# A minibinder against a SnoaL-like domain

The surface our binder covers has a helical stretch rich in tyrosine and other hydrophobic side chains, with a positively charged loop on one side and a strand and further loops close by. It belongs to a SnoaL-like domain-containing protein from Actinomycetes. We change the 87-residue binder a little at a time, comparing each mutant with the best design so far. All the structures and binding outcomes here come from computation, not measurement.

Target: MLPRPNELLARYVALWNETDAQRRRDMVHALYAPDCTYVFYRKDPIRGHAALLEQLAYTHQVYGPMGYEFRSSNNATGHHDVVRFNWVMVSAASGEMEMSGQDIVVLAEDGRIQADYQFHDRMPSSFVYNDGYEEHGVAVRAAQPRRTGVAGP

Starting binder: SSPQDIIDLIEETIAILEALKASDKVKADPEKAKVVQALLDLLNQILEKKKEVKANGGKAPPNDAFANVTLDEVYIIAYFAKKIEQD

Structure prediction before any mutation:
Amino acid sequence: MLPRPNELLARYVALWNETDAQRRRDMVHALYAPDCTYVFYRKDPIRGHAALLEQLAYTHQVYGPMGYEFRSSNNATGHHDVVRFNWVMVSAASGEMEMSGQDIVVLAEDGRIQADYQFHDRMPSSFVYNDGYEEHGVAVRAAQPRRTGVAGP
Amino acid sequence: SSPQDIIDLIEETIAILEALKASDKVKADPEKAKVVQALLDLLNQILEKKKEVKANGGKAPPNDAFANVTLDEVYIIAYFAKKIEQD
Repeated sequence: MLPRPNELLARYVALWNETDAQRRRDMVHALYAPDCTYVFYRKDPIRGHAALLEQLAYTHQVYGPMGYEFRSSNNATGHHDVVRFNWVMVSAASGEMEMSGQDIVVLAEDGRIQADYQFHDRMPSSFVYNDGYEEHGVAVRAAQPRRTGVAGP
Repeated sequence: SSPQDIIDLIEETIAILEALKASDKVKADPEKAKVVQALLDLLNQILEKKKEVKANGGKAPPNDAFANVTLDEVYIIAYFAKKIEQD
């Protein structure tokens, strides 16, 4: 039985906020297929629980000291075995949003995530993407002066 | 001119954070001192891994989070360092 989309999103956000490494391990085993693929923006795909747990631990080392947390956008929708949702990263103290993104996940037959494709929609305020967005896909963000930020070899 | 080298950016960001660690502002604020030290520890781990990968022919194992830290991710950490400095 496939999970309800917003229930899946809640479990996803809970995982990315979990600071205890053993609890993260248990949650990854429950949420992701053993041979899952995680596609993180601008990186080669990573595969399996061990690699995902390393990525989770790294993420906590970056954002934890700054007092940020992830929150559900409560907008998950599913079509067959595909679920799409958004999330935001905010300051726990002020509620100020620093980052936001979208995931498209493909579920395995048992309802665990088989593939997770993650996109970032907003980055910290002074950060300018090195041509990370196509004009067609982010019309509101494309109002930023992307063309001068493209660095070529 | 070449693209920004990730090792150079990491080293530049470490230098900013070391200067912040030594500053009166950060020494007077235990919470800022913890943040600065945590980011220094993180960047030194990334730096060691990047130097290892470079010494071994430049190809990072795809499943190694530190080896695969991108230039964009280091820019985010540098942004946090600047935010601490300006606060």

## Helices 3 and 4 of the binder

We begin with E31A, at a binder glutamate in helix 3 that has no lasting contact with the target. The edit is predicted to improve binding, and we keep it. Alanine makes no contact either, and the binder's Tyr75 loses touch with the target's Phe127, so the contacts do not explain the gain.

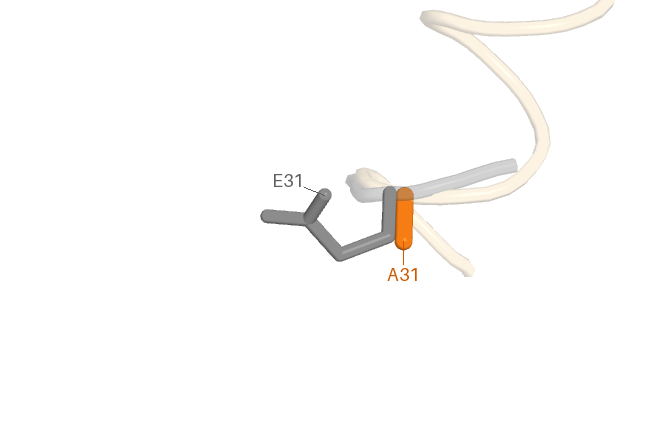
E31A, with no target residue near enough to draw; in the close-ups, old side chains are gray, new ones orange and target residues blue. Only one of the repeated predictions is pictured each time, with dashes for its possible hydrogen bonds; the text follows the consensus of the predictions, so the two can differ.

Next comes Y75R+F80M, in helix 4. The binder's Tyr75 is now free of the target, while its Phe80 nestles among the target's Val62, Tyr63, Met66 and Tyr68. The predicted loss is large. No reliable pose emerges, and either edit could be responsible.

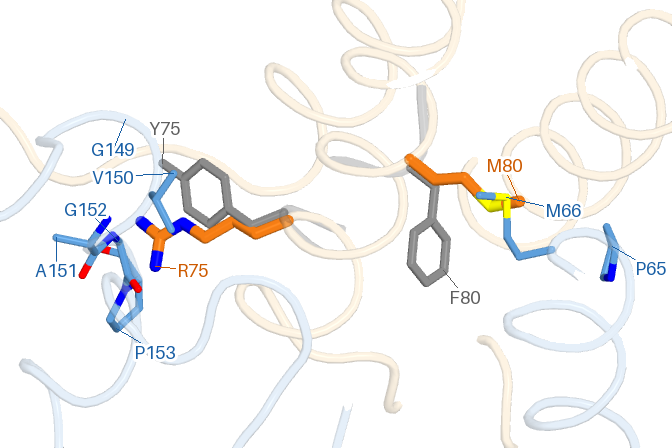
Y75R+F80M laid onto the earlier pose, with target Pro65, Met66 and Gly149 through Pro153.

I46L alters a helix 3 isoleucine that just grazes the target's Tyr58. Binding is expected to stay about the same, so we leave it out. Leucine rests against Tyr58, but the binder's loop loses hydrogen bonds to the target's Arg47 and Glu54, perhaps cancelling any benefit.

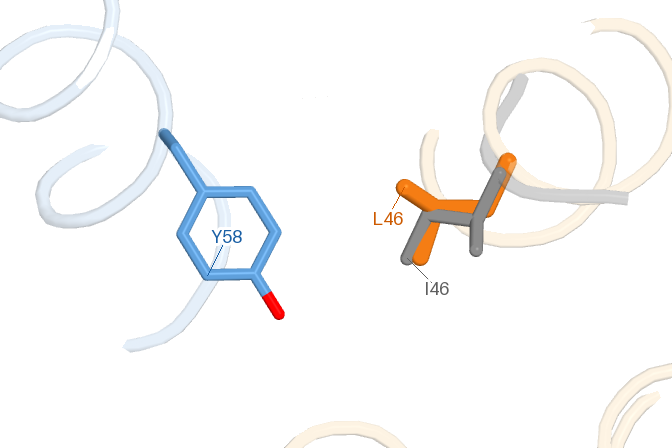
I46L beside target Tyr58.

Now take F80M alone, removing the ring from the target's Val62, Tyr63, Met66 and Tyr68. This mutant is predicted to bind far more weakly. It has no trustworthy pose, so F80M could by itself account for the earlier double mutant. A flexible methionine probably fits this aromatic patch less well than a flat ring.

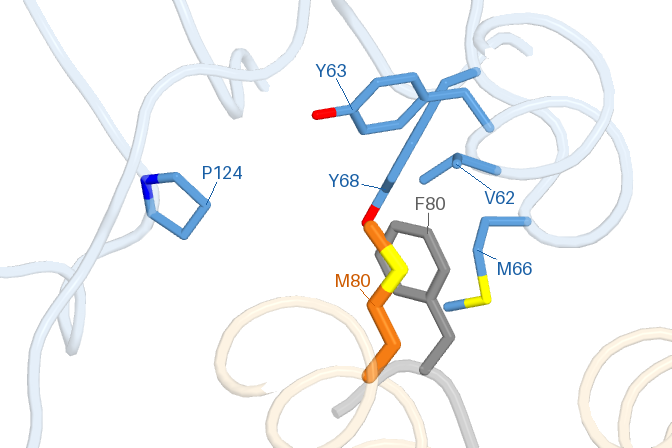
F80M with target Val62, Tyr63, Met66, Tyr68 and Pro124.

In L39Y+V69P, the binder's Leu39 only brushes the target's Val62 and Met66, and its Val69, in the loop, leans on the target's Tyr58. We get a predicted gain and carry both forward. The new tyrosine covers the target's Val62, Pro65 and Met66 and hydrogen-bonds to the Val62 backbone. Proline makes little contact but may stiffen the loop. Tyrosine offers the more visible explanation, though this pair cannot separate them.

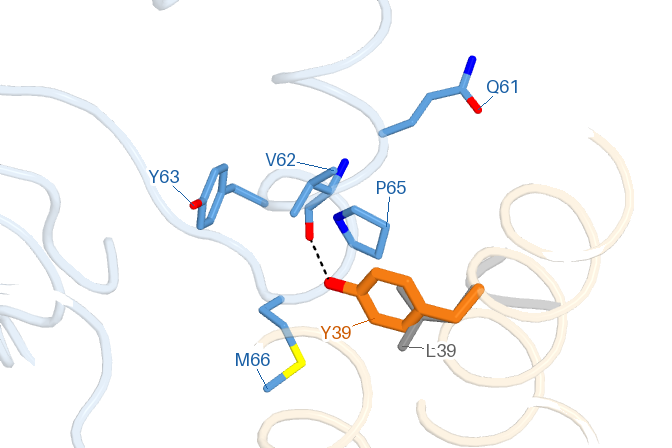
L39Y with target Gln61, Val62, Tyr63, Pro65 and Met66.

## The binder's loop and helix 4

N63M+F80D changes the binder's Asn63, which hydrogen-bonds to the target's Arg47 backbone and touches its Ala51, and the binder's Phe80, now against the target's Tyr63, Met66, Tyr68 and Pro124. The pair is expected to hurt badly. No dependable pose remains. Burying a charge in a hydrophobic patch is a likely cost, as is giving up the asparagine's hydrogen bond.

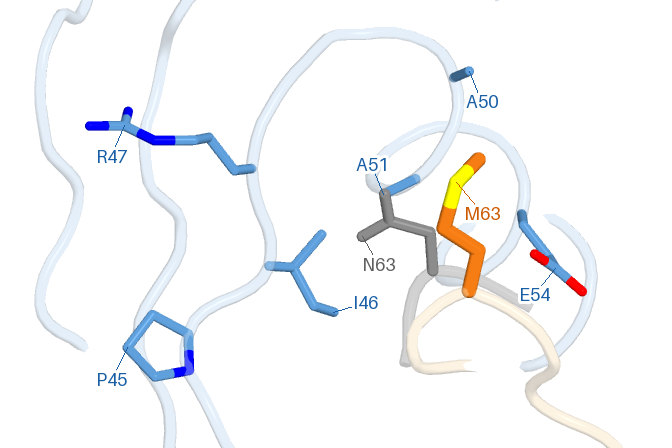
N63M with target Pro45, Ile46, Arg47, Ala50, Ala51 and Glu54.

A31E+F80M restores the binder's glutamate where alanine touches nothing, and again takes its Phe80 out of that patch. Predicted binding hardly changes, and we keep neither edit. The binder shifts: its Met80 reaches only the target's Met66, and its Lys83 loses a salt bridge to the target's Glu98. Fresh contacts, including binder Ile76 with target Met66, may compensate, so the cost of methionine seems to depend on context.

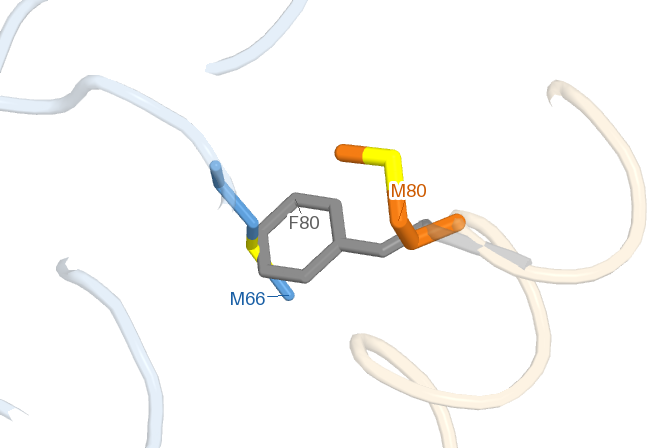
F80M near target Met66, with the old binder laid onto the new pose.

With E73N we edit a binder glutamate that forms a salt bridge with the target's Lys43 and both touches and hydrogen-bonds to its Tyr58. This is predicted to impair binding severely. Asparagine keeps the Tyr58 contacts, but the salt bridge goes and the pose moves, suggesting that the negative charge helps anchor helix 4.

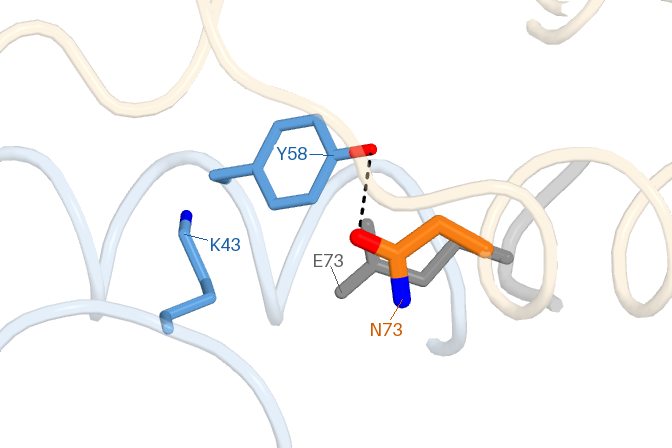
E73N with target Lys43 and Tyr58.

Y39F+D72A removes the hydroxyl by which the binder's Tyr39 bonds to the target's Val62 backbone, along with the binder's Asp72, which pairs with the target's Arg42 and touches its Phe127. The result is a large predicted loss. The binder cannot be placed with confidence. Both missing polar interactions are plausible causes, and we cannot divide the blame.

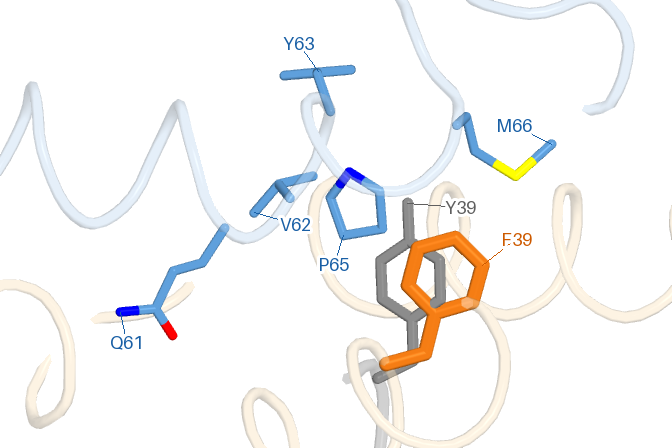
Y39F laid onto the earlier pose, with target Gln61, Val62, Tyr63, Pro65 and Met66.

For I76L+Y79H, both old binder residues lie against the target's Pro124, and the tyrosine also hydrogen-bonds to its Glu98. No real change in binding is predicted, and the best design so far stands. Leucine spreads across the target's Tyr63, Met123, Pro124 and Phe127, while histidine loses the hydrogen bond and makes only faint contact. The effects may offset each other.

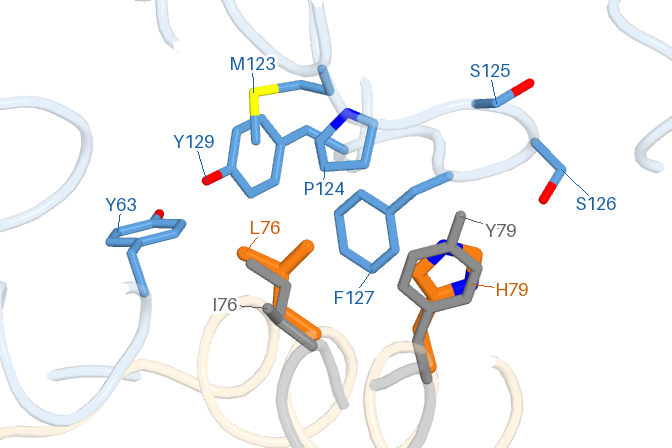
I76L+Y79H with target Tyr63, Met123 through Phe127, and Tyr129.

## Helix 3 along the target's helical stretch

V35P replaces a binder valine that sits against the target's Pro65. The mutant is predicted to bind about as tightly as before and is not kept. Proline makes the same contact, so either small nonpolar residue seems to serve.

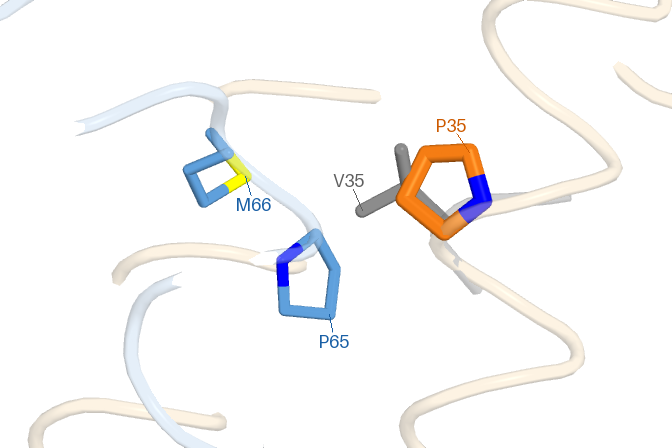
V35P with target Pro65 and Met66.

Q45N shortens a binder glutamine that by now only skims the target's Gln61. The predicted effect is neutral, and we set it aside. Asparagine has no lasting contact, but there was probably little to lose.

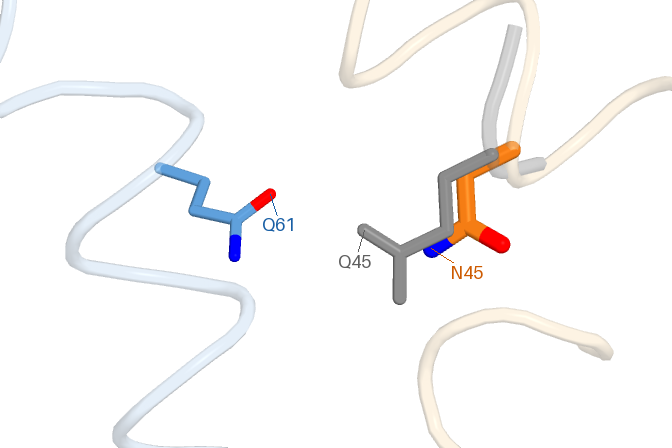
Q45N beside target Gln61.

V35P+I46L combines edits at the binder's Val35, against the target's Pro65, and its Ile46, now resting on the target's Tyr58. Together they are expected to help, and both join the best design so far. The new residues keep the same partners, so the contacts offer no explanation. Each edit looked neutral alone, although I46L was tried on an earlier design.

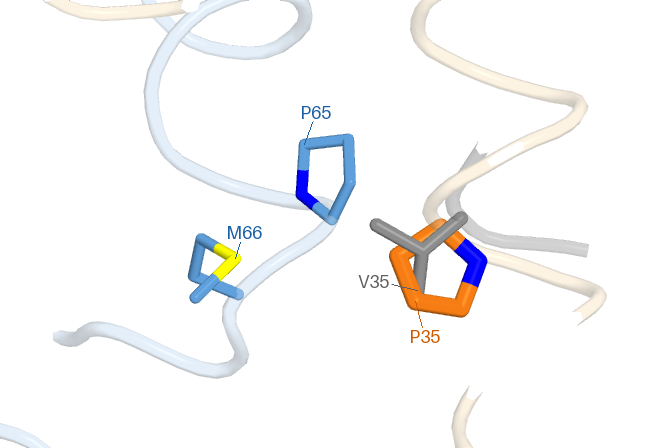
V35P with target Pro65 and Met66.

## Around the target's Arg42, Tyr58 and Met66

D72E+Y75M lengthens the binder's Asp72, which pairs with the target's Arg42 and touches its Phe127, and replaces the binder's unengaged Tyr75. This mutant is predicted to bind more weakly. Glutamate keeps the salt bridge but trades the target's Phe127 for its Tyr41, while methionine picks up Phe127. The longer acid may fit less well, though neither edit is isolated.

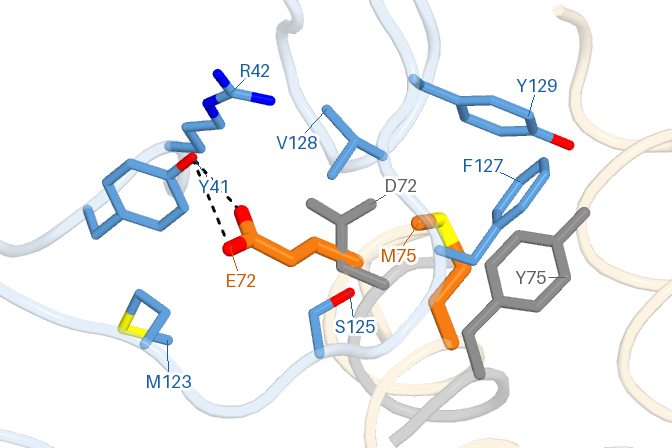
D72E+Y75M with target Tyr41, Arg42, Met123, Ser125, Phe127, Val128 and Tyr129.

In L42F+F80M, the binder's Leu42 lies across the target's Tyr58, Gln61 and Val62, and its Phe80 meets the target's Tyr63, Met66, Tyr68 and Pro124. The pair is predicted to impair binding. The new phenylalanine keeps leucine's partners, while methionine misses Pro124. Earlier mutants make F80M a suspect, but extra bulk at binder position 42 could contribute.

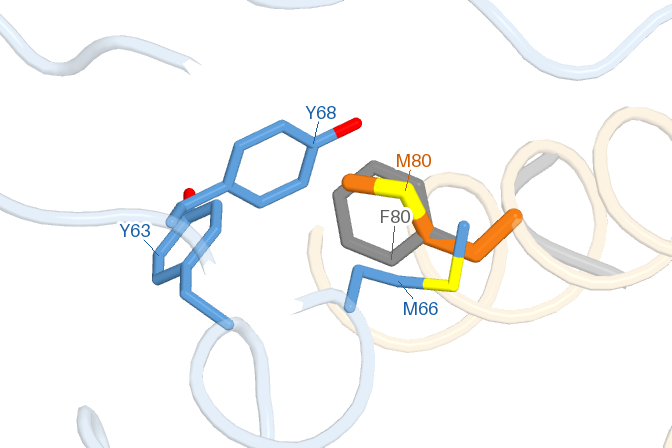
F80M with target Tyr63, Met66 and Tyr68, the old binder laid onto the new pose.

Q45A+P69Y changes two lightly engaged binder residues, Gln45 near the target's Gln61 and Pro69 near its Tyr58. Here we see a predicted loss. Alanine touches nothing, and the new tyrosine presses on Tyr58 while the binder's Leu42 and Leu46 come away from it. The large ring may be crowding out helix 3.

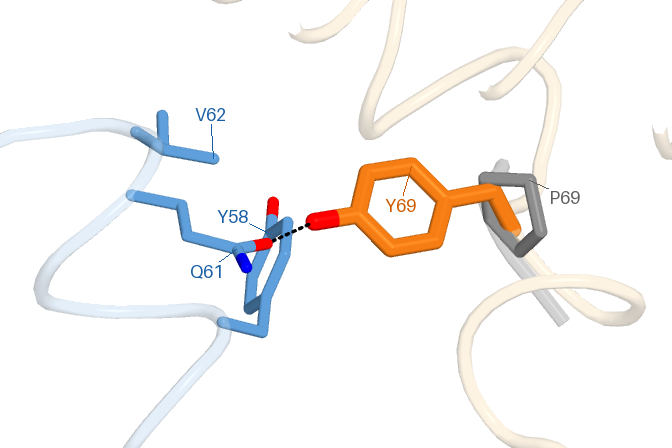
P69Y with target Tyr58, Gln61 and Val62.

Y39R replaces the binder tyrosine that covers the target's Val62, Pro65 and Met66 and bonds to the Val62 backbone. Much weaker binding is predicted. No credible pose is found. Arginine can donate hydrogen bonds, but its charge and flexibility probably suit this nonpolar surface poorly.

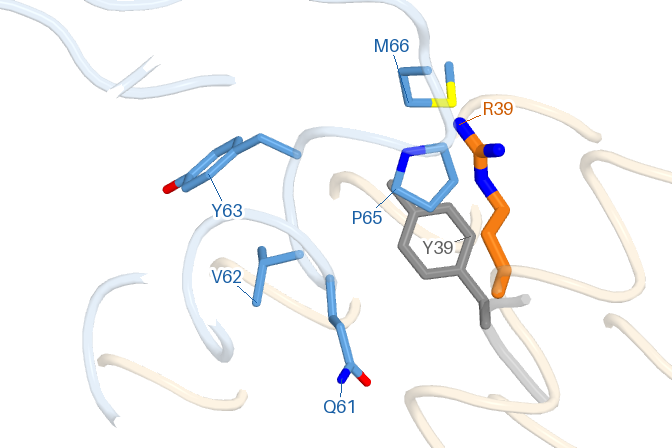
Y39R laid onto the earlier pose, with target Gln61, Val62, Tyr63, Pro65 and Met66.

Y39L+I84V returns that same tyrosine to leucine and trims the binder's Ile84, which touches the target's Met66. These edits are expected to hurt. Leucine reaches only the target's Pro65 and makes no hydrogen bond, and valine falls short of the target. Both leave Met66, so thinner coverage there is a likely reason.

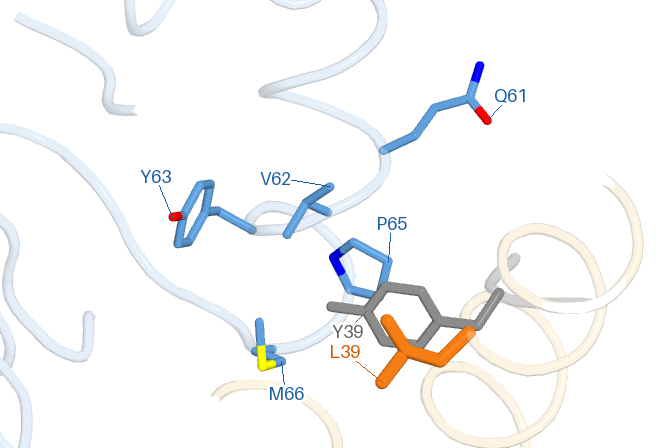
Y39L with target Gln61, Val62, Tyr63, Pro65 and Met66.

## The whole interface

The best design overall carries E31A+V35P+L39Y+I46L+V69P. It is predicted to bind far more tightly than the starting design, and its interface is modelled with confidence.

Final binder: SSPQDIIDLIEETIAILEALKASDKVKADPAKAKPVQAYLDLLNQLLEKKKEVKANGGKAPPNDAFANPTLDEVYIIAYFAKKIEQD

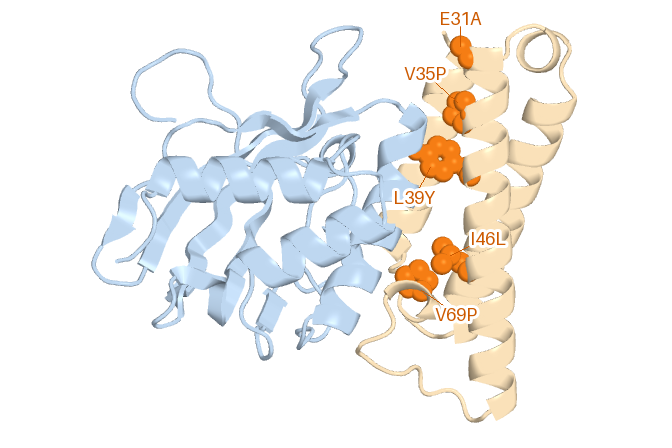
The final complex, with the target pale blue, the binder pale orange and side chains that differ from the start as orange spheres.

So what does this target want? The predictions favor hydrophobic cover over its stretch from Tyr58 to Tyr68. On the binder, that means tyrosine at 39, offering a ring and a backbone hydrogen bond, and phenylalanine at 80. Around them, the preferred design has compact prolines at 35 and 69, leucines at 42 and 46, and isoleucine at 84.

At the target's basic loop, the predictions favor acids: binder Glu73 for target Lys43 and, less directly shown, binder Asp72 for target Arg42. Binder positions 45, 76 and 79 appear more forgiving. The predictions argue against a charge at binder position 39 or the loss of the charge at 73 and, with less certainty, against methionine or aspartate at 80 and a bulky ring at 69.